# Fitting a nanobody to an HxlR-type helix-turn-helix protein

The site on this HTH hxlR-type domain-containing protein poses a mixed chemical problem. Its helices expose greasy side chains next to charged ones, then give way to a proline-rich tail, so a binder has to cover nonpolar surface without stranding polar groups away from water. All structures and binding effects described here are computed predictions, not laboratory measurements.

Target sequence: MGLPLRKNKAAPPPTCQVTDALGFLRGAWALNVVWQLRDQARRFGELRHDLPRISARVLSLRLHELESRGLVVRRALDSSPPSAEYALTALGRELLPAIDILASVGQKLIAAWEDPPPSA

Starting nanobody (VHH): EVQVVESGGGLVQPGGSLRLSCAASGFNADRPWEIIAWYRQAPGNQHERVAIIFSNGDTEYPDSVKGRFTISRDNAKNTGYLQMNSLKSEDTAVYYCARTVFELFSFTKKTYWGQGTQVTVSS

The predicted pose of the binder on its target:
């Protein structure tokens, strides 16, 4: 019915290295975690409190992915019991203006959703 | 608890000016992407949005008030303002401030309303 496929399939195009480097954007909550680290380093439990809808497993995965890409650094605290905190690296902080732009576009998209004032 | 309080309404003659204020308190966290908007309603009419200011400072106005009304904000005082100039009798209404907190990446929002402030333009 359609044109026959060629017997010799071309190799798929190589994956873009920039696309691979930005793969963390696929993960839900990735940019939310970055945003919550904007002002100071935070412990795992503090991030859970800031983002109450994130599961502990998802938060752990996102932090690991961000750390592996050099966007977040984990610092072991010399405390009893042992604990750690997470902070943005200089490269991670470069994402903050992009998050602001995305939020601004989002606001304008949802501004078309009129909310009437409460009736008297 | 979160409170939004309007002030600055009153009686003014046609051609006059008023400045409304919209103070908020009781928020537990920073709100970097808060929208402030003003609505008005006269008896028997639908609500009309008369001004909006986005977190980046961009503003929008309907044609009915464009050039006469100016929305602004002072984030340090957690207060929005509506400067209303060249007032007309048809501007008579209850004015409501809406403070909308934008939820990042979910495209959802939570809006906190004031109780309203009366503006009456009559000679």
């Amino acid at each position: 019915m359609g044109l026959p496929l060629r017997k010799n399939k071309a190799a798929p195009p190589p994956t873009c290295q920039v696309t691979d480097a930005l793969g963390f954007l696929r993960g839900a909550w990735a940019l939310n975690v970055v945003w919550q680290l904007r002002d100071q380093a935070r412990r795992f439990g503090e991030l859970r409190h800031d983002l109450p809808r994130i599961s502990a497993r998802v938060l752990s995965l996102r932090l690991h992915e961000l750390e592996s890409r050099g966007l977040v650094v984990r610092r072991a605290l010399d405390s009893s019991p042992p604990s750690a905190e997470y902070a943005l690296t200089a490269l991670g902080r470069e994402l903050l203006p992009a998050i602001d732009i995305l939020a601004s576009v989002g606001q304008k998209l949802i501004a078309a959703w009129e909310d009437p004032p409460p009736s008297a | 608890e979160v409170q939004v309080v309007e002030s600055g309404g009153g009686l003014v003659q046609p051609g006059g000016s008023l400045r409304l204020s919209c103070a908020a308190s009781g928020f537990n966290a920073d709100r970097p992407w808060e929208i402030i908007a003003w609505y008005r309603q006269a008896p028997g009419n639908q609500h009309e949005r008369v001004a909006i200011i986005f977190s980046n400072g961009d503003t929008e106005y309907p044609d009915s008030v464009k050039g006469r009304f100016t929305i602004s904000r002072d984030n340090a005082k957690n207060t929005g303002y509506l400067q209303m100039n060249s007032l007309k009798s048809e501007d008579t209404a209850v004015y409501y401030c809406a403070r909308t907190v934008f939820e990042l990446f979910s495209f959802t929002k939570k809006t906190y309303w004031g109780q309203g402030t009366q503006v009456t333009v009559s000679s």

Numbering runs sequentially along each chain and follows no antibody scheme. Each variant is made from, and compared with, the current lead, which is initially the starting nanobody.

## CDR2 and CDR3 along the target helices

Changing binder asparagine 56 to histidine leaves computed binding about the same. In CDR2, the asparagine only grazes target Ser104 and Lys108, while histidine rests against Ser104. Elsewhere, binder Lys109 loses its hydrogen bond to the backbone of target Trp113. The lead keeps asparagine.

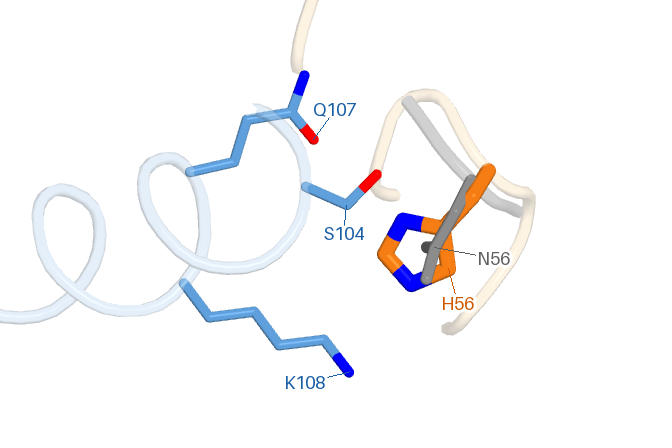
Binder asparagine 56 (gray) to histidine (orange), with target Ser104, Gln107 and Lys108 in blue. Here and below, any dashes link polar atoms that lie close in one sampled model; the text counts only contacts that most of the models share.

With phenylalanine 54 to tyrosine, also in CDR2, the nanobody is predicted to bind about as tightly as before. Phenylalanine lies against target Gln107, Lys108 and Ala111, and tyrosine keeps all but Ala111. In CDR3, binder Leu104 gains target Leu102 as binder Phe102 loses target Ala103. The hydroxyl brings no evident benefit, so phenylalanine stays.

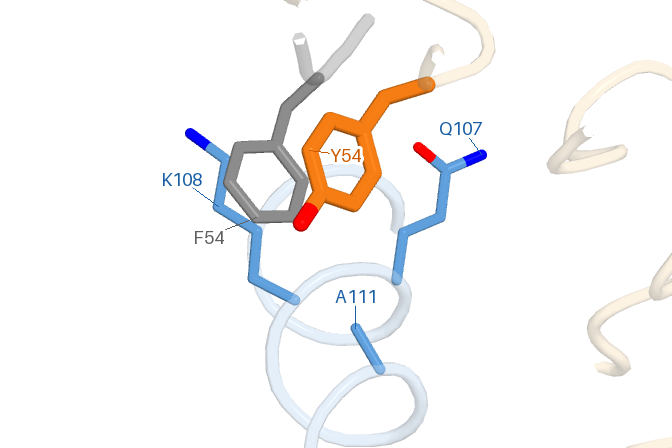
Binder phenylalanine 54 to tyrosine, beside target Gln107, Lys108 and Ala111.

Computed binding holds steady when CDR3 takes the substitution glutamate 103 to arginine. The glutamate's salt bridge to target Arg53 disappears, and arginine finds no lasting partner. Since even a charge reversal is tolerated, that bridge probably contributes little. The lead is unchanged.

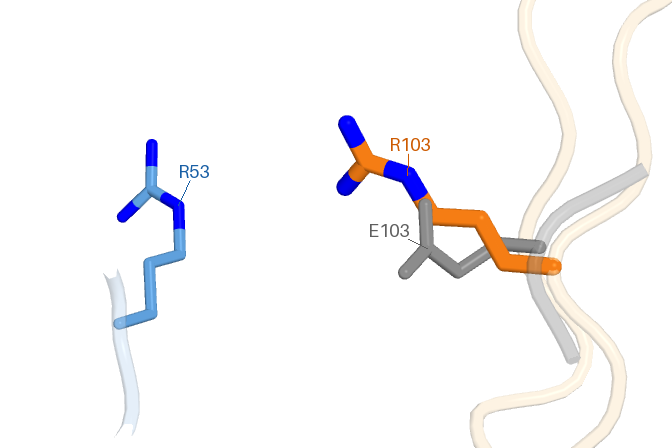
Binder glutamate 103 to arginine, with target Arg53.

Further along CDR3, phenylalanine 105 to methionine makes no appreciable difference to predicted binding. The ring contacts target Leu31, Ile99 and Leu102, whereas methionine retains only Leu31. Binder Leu104 picks up target Leu102, and binder Tyr96 loses target Pro117. A flexible nonpolar chain seems an adequate stand-in, but it is not carried forward.

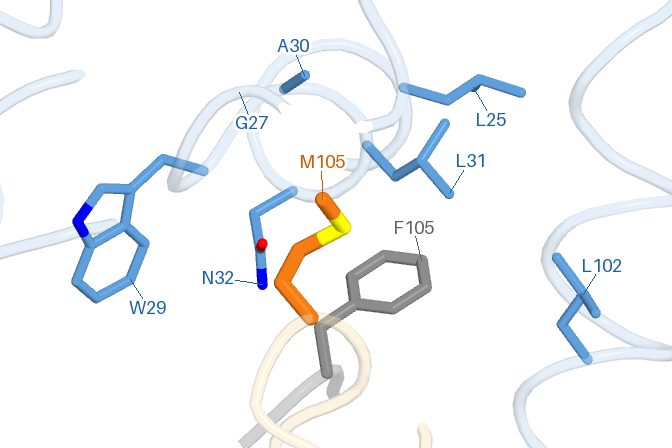
Binder phenylalanine 105 to methionine, among target residues including Trp29, Leu31, Asn32 and Leu102.

Back in CDR2, the variant phenylalanine 54 to threonine is predicted to bind more weakly. Its position on the target cannot be modelled reliably, so there are no new contacts to compare. Given that tyrosine is tolerated, threonine may simply be too small to cover target Gln107 and Lys108 as a ring does. Phenylalanine remains.

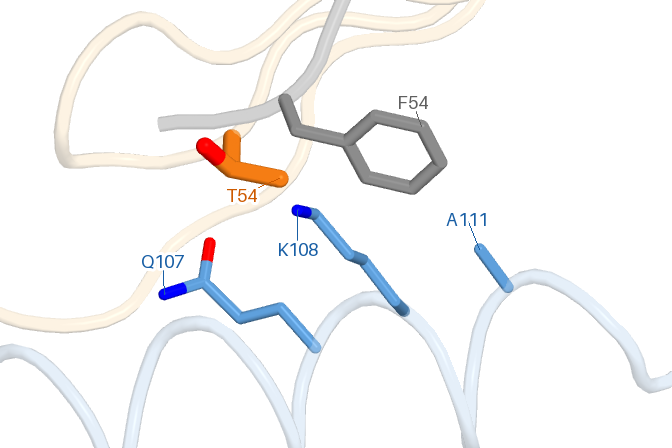
Binder phenylalanine 54 to threonine, with target Gln107, Lys108 and Ala111.

Taking binder glutamate 103 to isoleucine leaves computed binding essentially level. The salt bridge to target Arg53 gives way to packing against target Trp29, while binder Lys109 loses its backbone hydrogen bond with target Trp113 and its salt bridge with Asp115. Acidic, basic and nonpolar side chains all fare alike here, and glutamate stays.

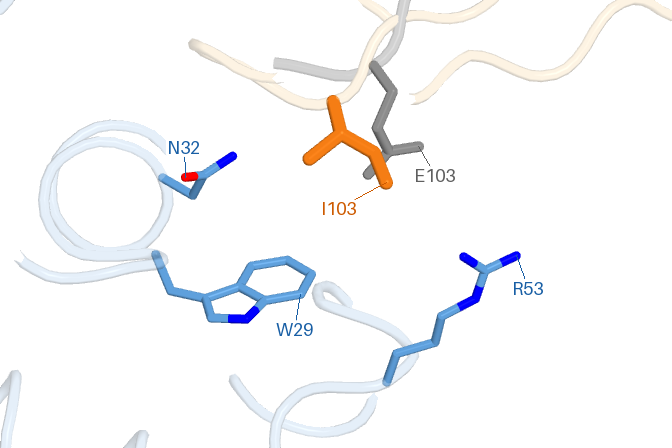
Binder glutamate 103 to isoleucine, near target Trp29, Asn32 and Arg53.

With leucine 104 to phenylalanine in CDR3, computed binding goes up. Leucine touches target Ile99 and Ala103, and the ring extends that coverage to Leu102. Neighbouring binder Phe105 trades target Leu102 for Trp35, and binder Glu103 loses its bridge to target Arg53. The larger side chain probably fills this nonpolar patch more completely. This variant becomes the current lead.

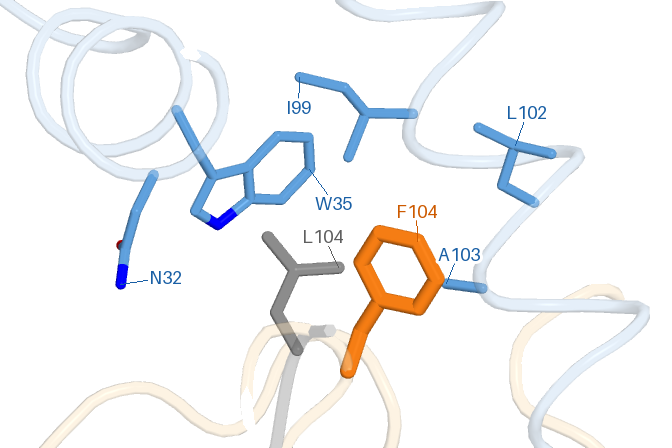
Binder leucine 104 to phenylalanine, with target Asn32, Trp35, Ile99, Leu102 and Ala103.

## CDR1 and its neighbouring loops

Changing isoleucine 35 to histidine in CDR1 gives a nanobody predicted to bind more tightly. Isoleucine sits against target Gln107 and Ile110. Histidine keeps the Ile110 contact and hydrogen bonds to target Glu114, which also gains a bond from binder Thr100. Supplying partners for that carboxylate appears to outweigh the loss of a backbone hydrogen bond from binder Trp33 to target Gln107. The current lead now carries His35 and Phe104.

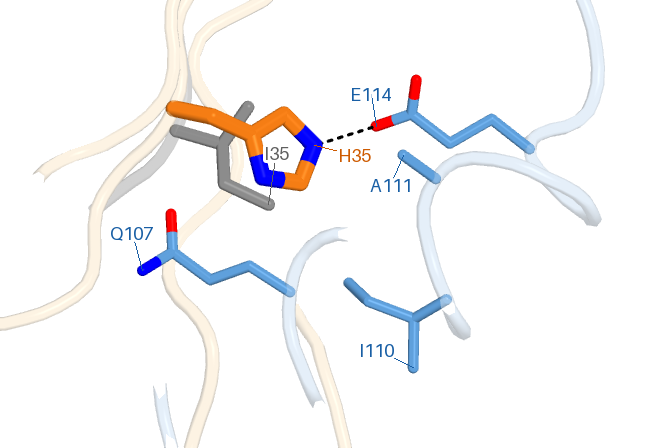
Binder isoleucine 35 to histidine, with target Gln107, Ile110, Ala111 and Glu114.

For phenylalanine 105 to aspartate in CDR3, computed binding goes down sharply. In the current lead, the ring nestles among target Leu31, Asn32, Trp35 and Ile99. Aspartate keeps only Asn32, although binder Phe104 now reaches target Leu31. The likely cost is lost packing, plus the penalty for bringing a charge into largely nonpolar surroundings. The substitution is dropped.

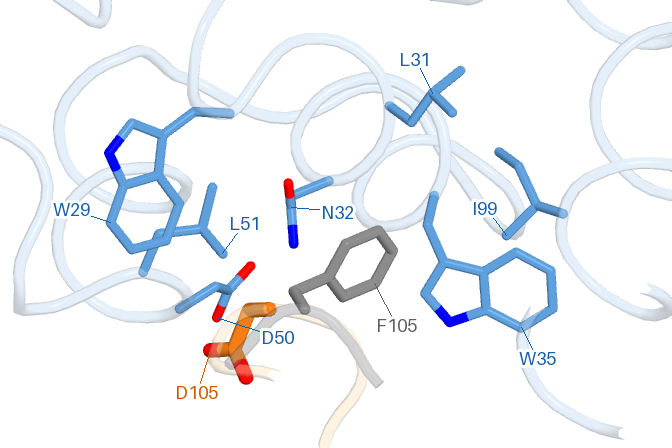
Binder phenylalanine 105 to aspartate, among target residues including Leu31, Asn32, Trp35 and Ile99.

The CDR2 variant serine 55 to tyrosine is predicted to bind far more weakly. Serine hydrogen bonds to target Gln107 through both side chain and backbone. Tyrosine keeps the backbone bond, bonds to target Asp100 and leans on Ala103, Ser104 and Gln107. Binder Phe105 and Thr108 also gain contacts, with target Leu102 and Arg53 respectively.

However, binder Trp33 loses its hydrogen bond to target Asp100 and its packing against Gln107, and binder Phe102 loses target Ala103. The bulky ring seems to win its contacts by disturbing more valuable ones, so serine stays.

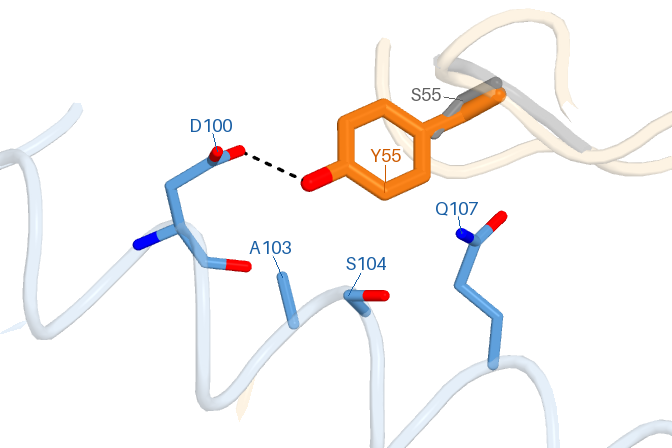
Binder serine 55 to tyrosine, with the old binder laid onto the new pose beside target Asp100, Ala103, Ser104 and Gln107.

In CDR1, aspartate 30 to glutamine has little effect on computed binding. Aspartate pairs with target Arg38, while glutamine makes no persistent contact. Salt bridges often barely repay the cost of shedding water, which may be the case here. The lead retains aspartate.

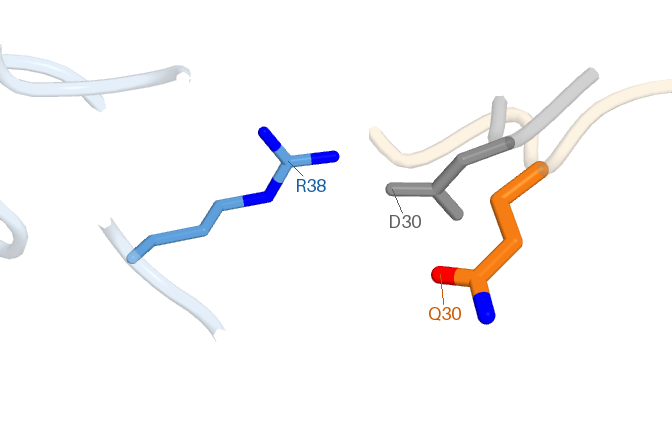
Binder aspartate 30 to glutamine, with target Arg38.

## The tip and returning strand of CDR3

Changing binder phenylalanine 107 to tyrosine sends computed binding down. Phenylalanine lies over target Gly106, where the absence of a side chain lets a ring approach the helix closely. Tyrosine holds no stable contact, perhaps because its hydroxyl is hard to accommodate there. The lead keeps phenylalanine.

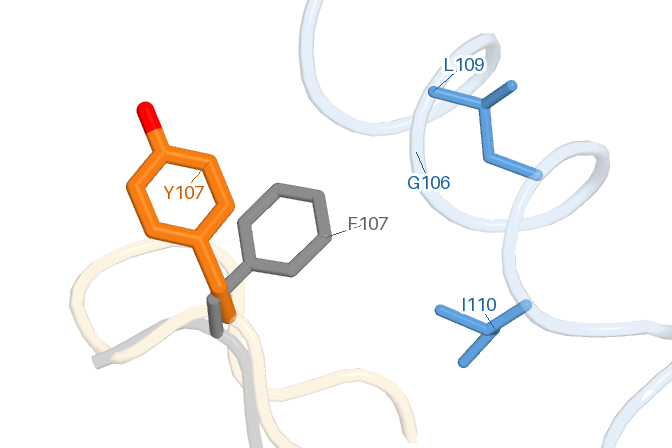
Binder phenylalanine 107 to tyrosine, near target Gly106, Leu109 and Ile110.

With phenylalanine 105 to tyrosine, the nanobody is predicted to bind more weakly. The ring gives up target Leu31, Trp35 and Ile99, keeps Asn32 and meets Trp29. Binder Phe104 gains target Leu31 and binder Glu103 regains target Arg53, apparently without compensating. Together with the methionine and aspartate variants, this suggests that the position needs a nonpolar side chain. Tyrosine is not kept.

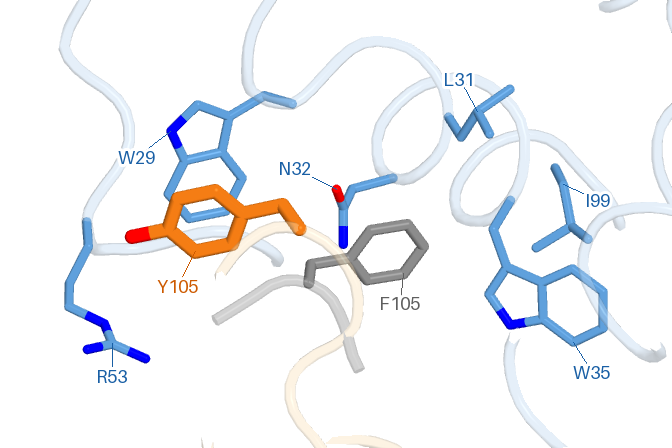
Binder phenylalanine 105 to tyrosine, with target Trp29, Leu31, Asn32, Trp35, Arg53 and Ile99.

Next door, binder serine 106 to tyrosine makes computed binding go up. Serine has no regular contact with the target, whereas tyrosine reaches target Trp29 and Arg53. Both offer flat groups that suit an aromatic partner, and the gain plausibly comes from covering new surface while existing contacts stay intact. Tyr106 joins the current lead.

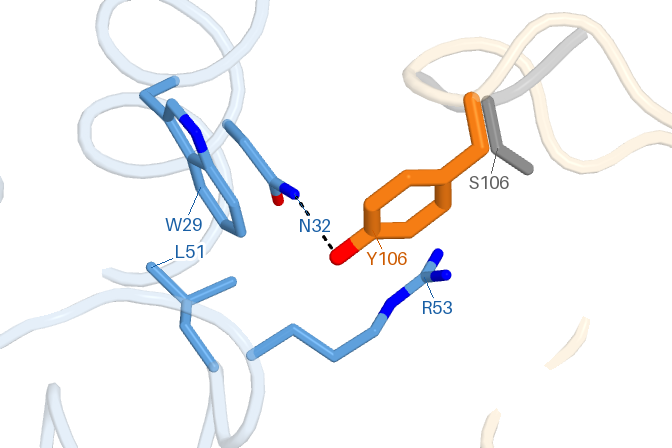
Binder serine 106 to tyrosine, with target Trp29, Asn32, Leu51 and Arg53.

The variant with binder lysine 109 to leucine is predicted to bind more weakly. Both side chains touch target Ile110, but with leucine present, binder His35 no longer does. That loss may contribute, though the contacts do not fully explain the result. Lysine stays.

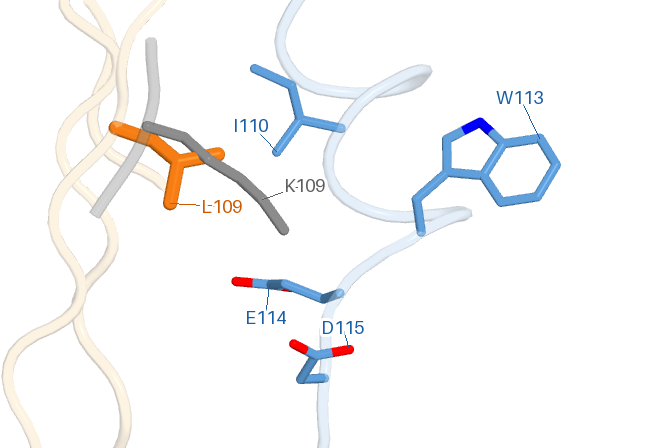
Binder lysine 109 to leucine, with target Ile110, Trp113, Glu114 and Asp115.

## The whole interface

The best design in the series combines isoleucine 35 to histidine, leucine 104 to phenylalanine and serine 106 to tyrosine. It is predicted to bind far more tightly than the start, with moderate confidence in the modelled interface.

Final sequence: EVQVVESGGGLVQPGGSLRLSCAASGFNADRPWEHIAWYRQAPGNQHERVAIIFSNGDTEYPDSVKGRFTISRDNAKNTGYLQMNSLKSEDTAVYYCARTVFEFFYFTKKTYWGQGTQVTVSS

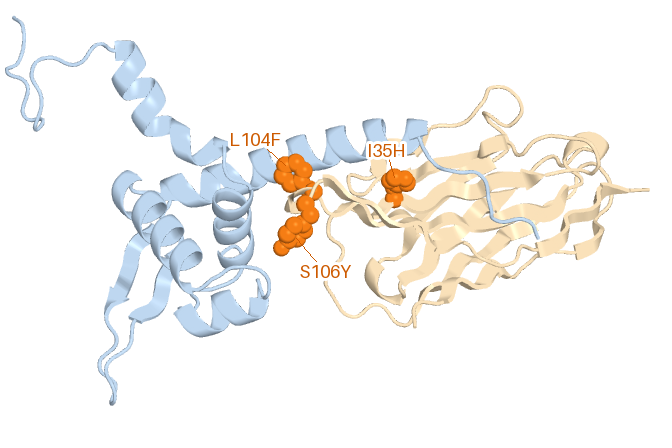
The final complex, with the target in pale blue, the binder in pale orange and side chains that differ from the start as orange spheres.

The predictions favor an aromatic CDR3 spread over the target helices. Binder Phe104 covers target Ile99, Leu102 and Ala103, binder Tyr106 reaches target Trp29 and Arg53, and binder Phe107 lies over target Gly106. Binder position 105 prefers a nonpolar side chain facing target Leu31. In CDR2, the preference is for a ring at 54 and a small hydrogen-bonding serine at 55, both against target Gln107. Histidine at binder position 35 suits target Glu114, and lysine fares better than leucine at 109. Binder Trp33 and the framework residues against the target's proline-rich tail also contribute modelled contacts, though no variant tests them directly.

On the binder, the predictions argue against a charge or hydroxyl at 105, a hydroxyl at 107, a small side chain at 54 and bulk at 55. Positions 30, 56 and 103 tolerate the substitutions tried, so the salt bridges to target Arg38 and Arg53 look like lower priorities than close nonpolar packing and hydrogen bonds to target Glu114.